# Side-chain substitutions in a minibinder against ATP synthase subunit epsilon

The starting design is an 85-residue minibinder that lays two helices and a loop against the strands of F0F1 ATP synthase subunit epsilon from Aeriscardovia sp.

Target sequence: MAAKTFDVTVASREKPLWQGKASQVQVPALGGGLAFLPGHASSFVLLSKGDLKINGEKDLAFSIEGGFASFEKNQMVIAVDSGEEEELKPKKA

Starting design: MSLEERIRRRVAEMLKKRARRIKELADESPGDEVYIPFATDVGFYDGSNPKTYDGLWVSKEEILKSSDEDILWLILRKARKEEEQ

Binder helix 1 runs from target P16 across V77 to F44, while helix 3 covers target F68 and its surroundings. The loop forms backbone hydrogen bonds with target F44 and L46. All structures and binding changes are computed, and none is confirmed by measurement.

Each variant is made from, and compared with, the best design so far, called the reference. Substitutions always name binder residues.

## Variant 1: E4D/R8K/A39S

Binder E4 rests on target P16, R8 hydrogen-bonds to the target E14 backbone, and A39 touches target V45. Predicted affinity is essentially unchanged, and the reference stays. Binder D4 and S39 keep the same partners, while K8 trades the hydrogen bond for contact with target P16, perhaps an even exchange.

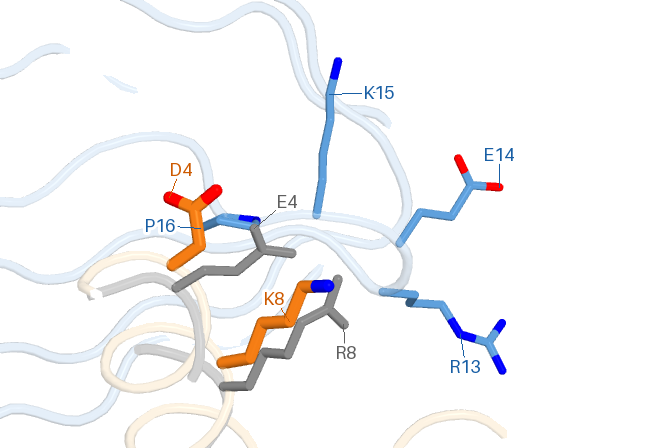
R8K and E4D beside target E14 and P16, with old side chains gray, new ones orange and target residues blue. Here and below, any dashes link polar atoms that lie close in one sampled model; the text counts only contacts that most of the models share.

## Variant 2: T40I/L72Y/E83L

Binder T40 pairs with the target F44 backbone, L72 lies against target F44 and F68, and E83 grazes target L30 and S48. Predicted affinity decreases. Binder I40 and Y72 retain their partners and L83 meets target L30, but binder L15 loses target A79. The larger tyrosine may disturb neighboring packing.

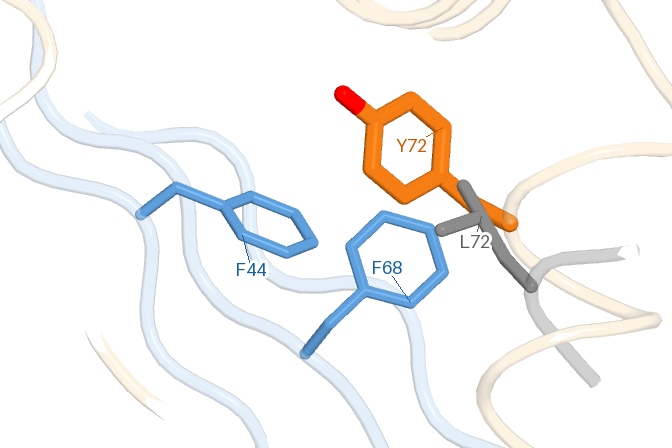
L72Y beside target F44 and F68.

## Variant 3: E4D/L76A/R80Y

Binder E4 touches target P16, L76 covers target G66, G67 and F68, and R80 forms a salt bridge and hydrogen bond with target E65. Predicted affinity holds level, so nothing is carried forward. Binder D4 keeps its contact, A76 reaches only target G67, and Y80 lies over target E65 and G66 while hydrogen-bonding to target D81. The ring may compensate for the packing lost with leucine.

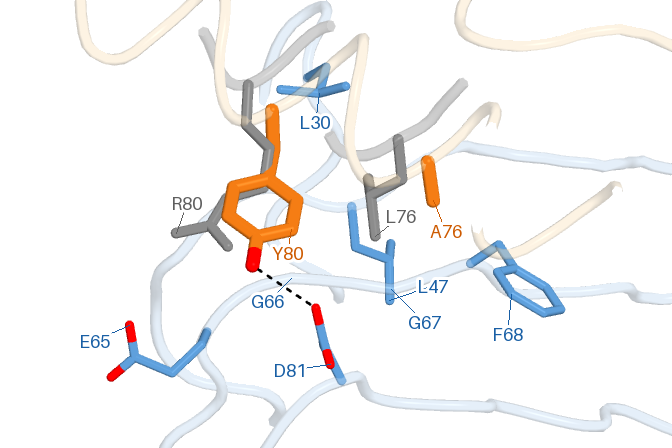
R80Y and L76A near target E65, G66, G67 and D81.

## Variant 4: I7T/R8K/L76F

Binder I7 contacts target T9, P16 and Q19, R8 bonds to target E14, and L76 spans target G66 to F68. This variant has lower predicted affinity. Binder T7 loses target Q19, K8 finds no stable partner, and F76 exchanges target G67 for D81. Binder V11 and L15 also shed contacts, suggesting a looser fit along helix 1.

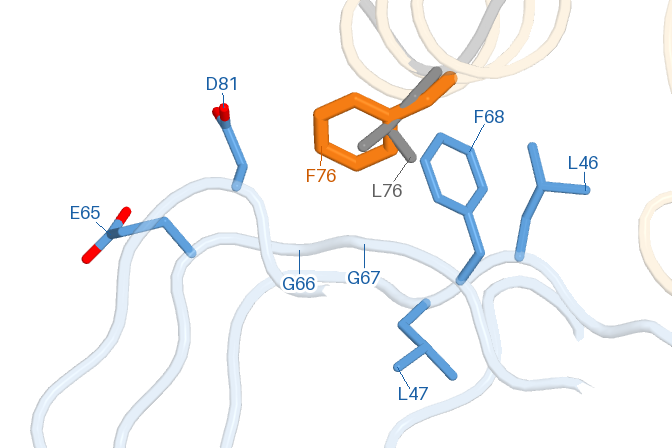
L76F near target G66, F68 and D81.

## Variant 5: D41S/L76E/A79V

Binder D41 has no stable partner, L76 covers target G66 to F68, and binder A79 skims target L30 and L46. Predicted affinity is lower. Binder S41 gains hydrogen bonds to target S42 and S43, and V79 meets target L30, but E76 sits near the like-charged target D81. Repulsion, along with loss of the salt bridge from binder R80 to target E65, plausibly outweighs the gains.

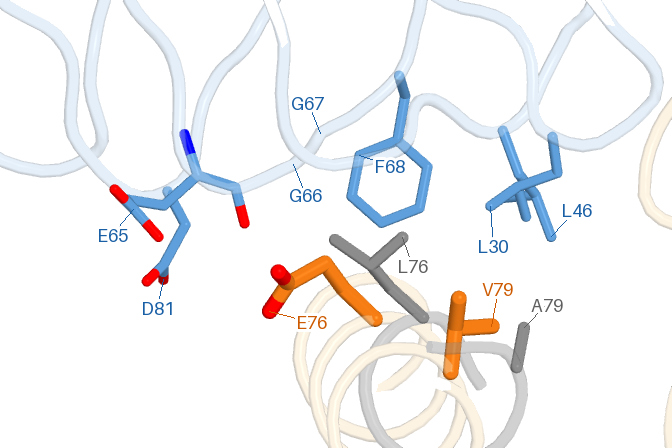
L76E and A79V near target L30, F68 and D81.

## Variant 6: R8L/R10K/F38Y

Binder R8 bonds to target E14, while R10 touches target T9 and V77 and hydrogen-bonds to target Q75. Binder F38 rests on target L30 and pairs with the target L46 backbone. Predicted affinity increases, and this variant becomes the reference.

Binder L8 now lies along target E14, K15 and P16. Binder K10 keeps its packing but lacks the hydrogen bond in this model, and Y38 preserves the phenylalanine's contacts. Leucine plausibly suits the proline ring and the aliphatic parts of this charged loop, although its contribution is not isolated.

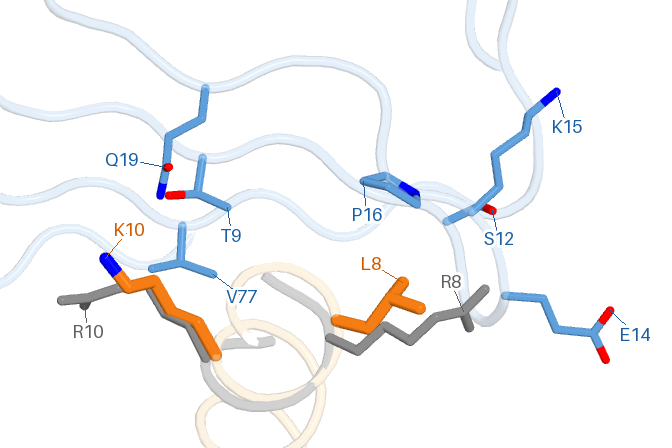
R8L and R10K near target T9, E14, K15, P16 and V77.

## Variant 7: I7V/L15W/Y38M

Binder I7 contacts target T9, P16 and Q19, L15 meets target F68 and A79, and Y38 engages target L30 and L46. Predicted affinity decreases sharply. All three replacements keep those partners, but binder V11 loses target A11 and A79, and binder A39 loses target V45. The bulky tryptophan may prop helix 1 away from the strands.

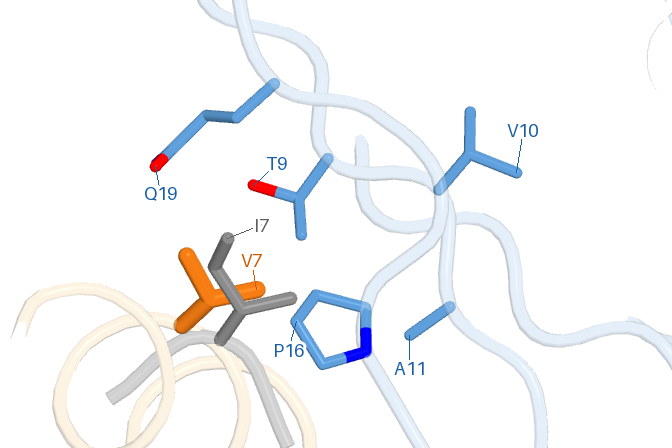
I7V beside target T9, P16 and Q19.

## Variant 8: L8V/R18Y/A79I

Binder L8 spans target E14 to P16, R18 leans on target F44, and binder A79 skims target L30 and L46. The result is lower predicted affinity. Binder Y18 adds a hydrogen bond to target S70 and I79 sits more firmly against target L30 and L46, but V8 reaches only target K15. Valine may be too short to cover this loop.

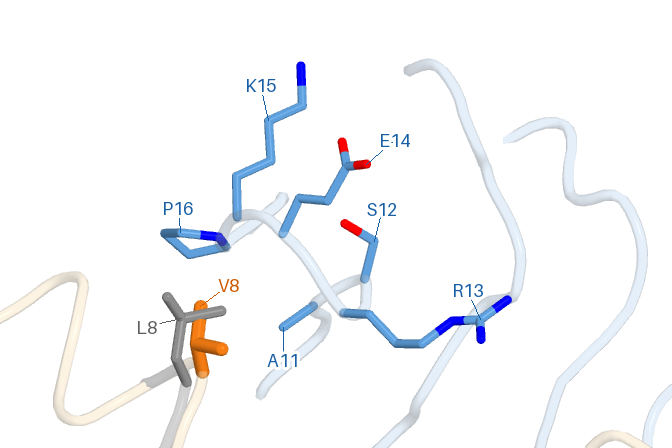
L8V beside target E14, K15 and P16.

## Variant 9: R18K/I75S/R80K

Binder R18 touches target F44, I75 brushes target L46, and R80 bonds to the target E65 backbone. Predicted affinity is much lower. Both lysines preserve those interactions, K80 adds a salt bridge to target D81, and S75 has no lasting partner. The contacts do not explain so large a decrease, though isoleucine may support the binder's own fold.

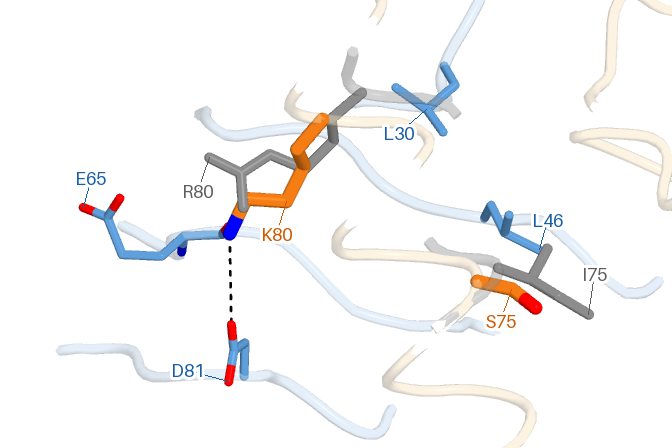
R80K and I75S near target L46, E65 and D81.

## Variant 10: R18F/L72Y/W73T

Binder R18 touches target F44, L72 meets target F44 and F68, and W73 spreads across target R13, F68, V80 and D81. A large decrease in predicted affinity follows. Binder T73 only grazes target R13, while binder F18, Y72 and M14 all leave target F44. Losing the broad indole surface is a likely cause, possibly compounded by the rearranged packing.

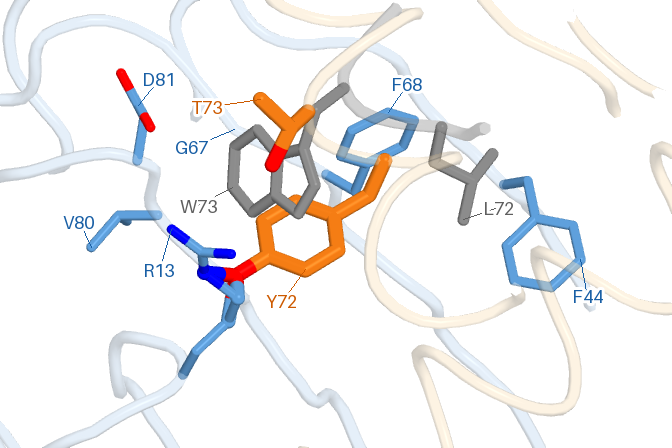
L72Y and W73T near target R13, F44, F68 and D81.

## Variant 11: I7L/Y38F/L76A

Binder I7 contacts target T9, P16 and Q19, Y38 engages target L30 and L46, and L76 covers target L46 and G66 to F68. Predicted affinity decreases. Binder L7 and F38 keep the same partners, whereas A76 retains only target F68. Alanine probably leaves a gap, here without the tyrosine that may compensate in variant 3.

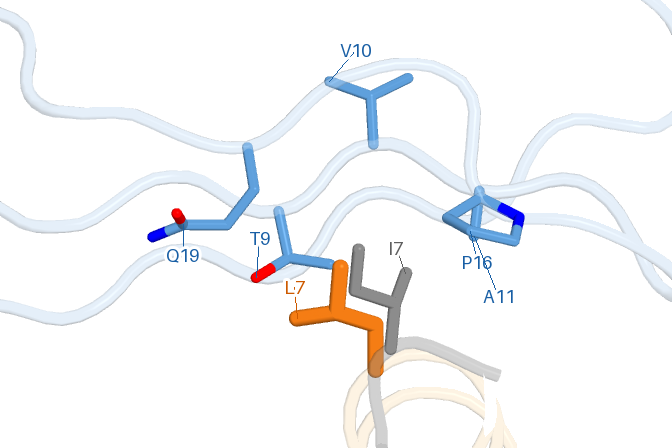
I7L beside target T9, P16 and Q19.

## Variant 12: K10V/D41P/L76M

Binder K10 lies on target T9 and V77, D41 skims target S42 and S43, and L76 covers target L46 and G66 to F68. Predicted affinity is lower than for the reference. Binder V10 loses target T9, P41 remains peripheral, and M76 gives up target L46 and G67 while reaching target D81. Reduced packing on both helices could account for this.

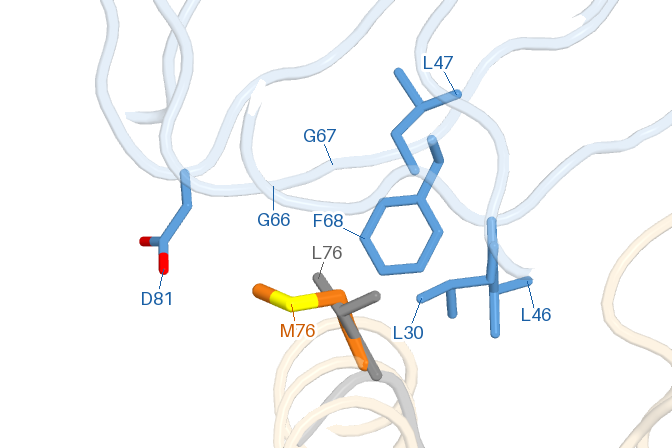
L76M near target L46, G67, F68 and D81.

## Variant 13: D41A/V42L/E83N

Binder V42 contacts target S42 and S43, which binder D41 only brushes, and E83 grazes target L30. There is no appreciable change in predicted affinity, and the reference stands. Binder L42 pairs with the target S42 backbone, N83 settles on target L30, and A41 stays marginal. These positions appear fairly tolerant.

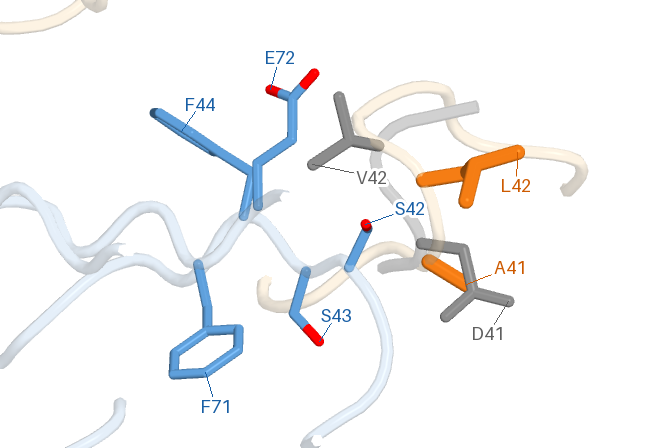
V42L and D41A beside target S42 and S43.

## Variant 14: L15M/R18E/E83V

Binder L15 meets target F68 and A79, R18 leans on target F44, and E83 grazes target L30. Predicted affinity remains about the same, so these substitutions are not kept. Binder M15 and E18 preserve the packing, and V83 contacts target L30. The tolerated charge reversal suggests that position 18 does not need a positive charge.

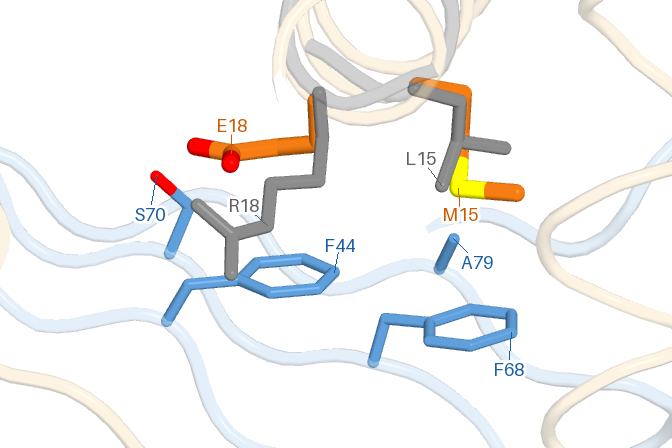
L15M and R18E near target F44, F68 and A79.

## Variant 15: K17Q/R18Q/A79P

Binder K17 forms a salt bridge with target E72, R18 touches target F44, and binder A79 skims target L30 and L46. Together, the substitutions lower predicted affinity. Binder Q18 keeps its contact, but neutral Q17 cannot form the salt bridge, and P79 has no stable partner. Proline may also distort helix 3, consistent with binder R80 losing its hydrogen bond to target E65.

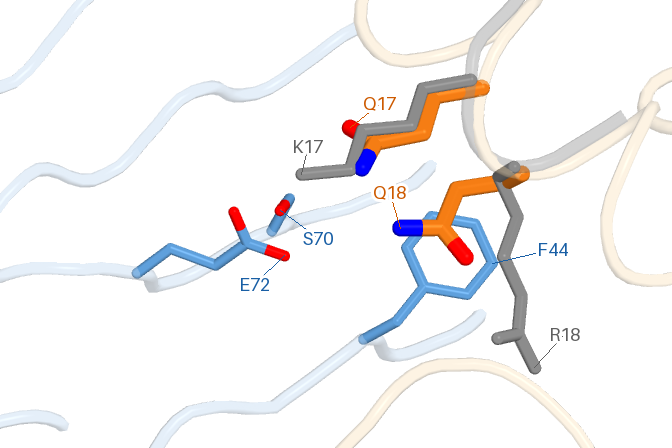
R18Q and K17Q near target F44 and E72.

## Variant 16: L15T/L76N/R80L

Binder L15 meets target F68 and A79, L76 covers target L46 and G66 to F68, and R80 bonds to the target E65 backbone. Predicted affinity is higher, making this the new reference.

Binder N76 hydrogen-bonds to the backbones of target L47 and G67, T15 keeps target F68, and L80 rests on target S48. Binder M14 shifts from target F44 to F68, and the binder E69 backbone gains a hydrogen bond to target R13. Glycine leaves the main chain accessible, so a small amide that both donates and accepts hydrogen bonds may suit this site, though the gain belongs to the three substitutions together.

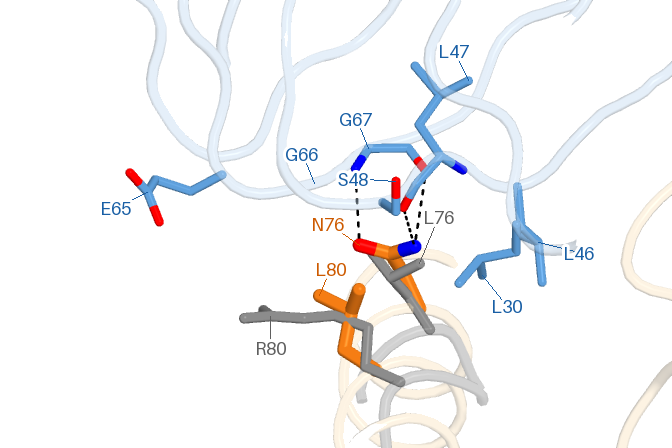
L76N and R80L near target L47, S48 and G67.

## The final design

Variant 16 is the best overall, carrying R8L/R10K/L15T/F38Y/L76N/R80L. Its predicted affinity is much higher than that of the starting design, and its interface is modelled with confidence.

Final sequence: MSLEERILRKVAEMTKKRARRIKELADESPGDEVYIPYATDVGFYDGSNPKTYDGLWVSKEEILKSSDEDILWLINRKALKEEEQ

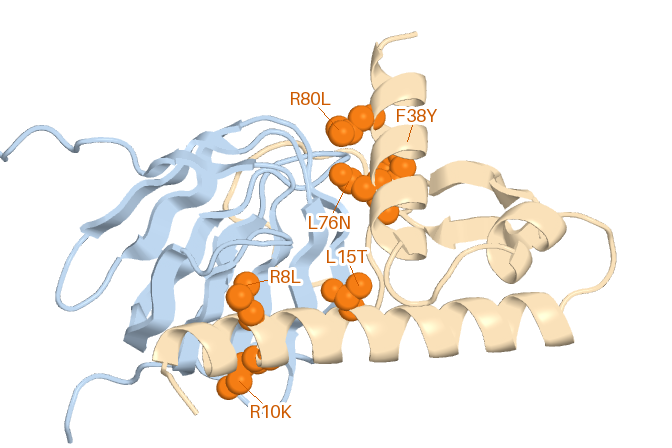
The final complex, with the target pale blue, the binder pale orange and side chains that differ from the start as orange spheres.

## What the target wants from a binder

The predictions favor a hydrophobic center over target F44, F68, V77 and A79, supplied by binder V11, M14, L72 and the broad ring of W73. Along helix 1 they favor I7 and a leucine at position 8 against the target P16 region, a long side chain at 10, modest bulk at 15, and a positive charge at 17 facing target E72. Binder positions 38 and 40 hold the loop by backbone pairing, with an aromatic ring at 38 against target L30. On helix 3, the preferred combination places asparagine at 76, where it can bond to the target backbone, and leucine at 80.

Because substitutions come in groups, cautions about single residues are inferences. The predictions disfavor shrinking binder L8, W73 or I75, placing tryptophan at 15 or tyrosine at 72, introducing proline into helix 3, and putting an acidic side chain at 76 beside target D81.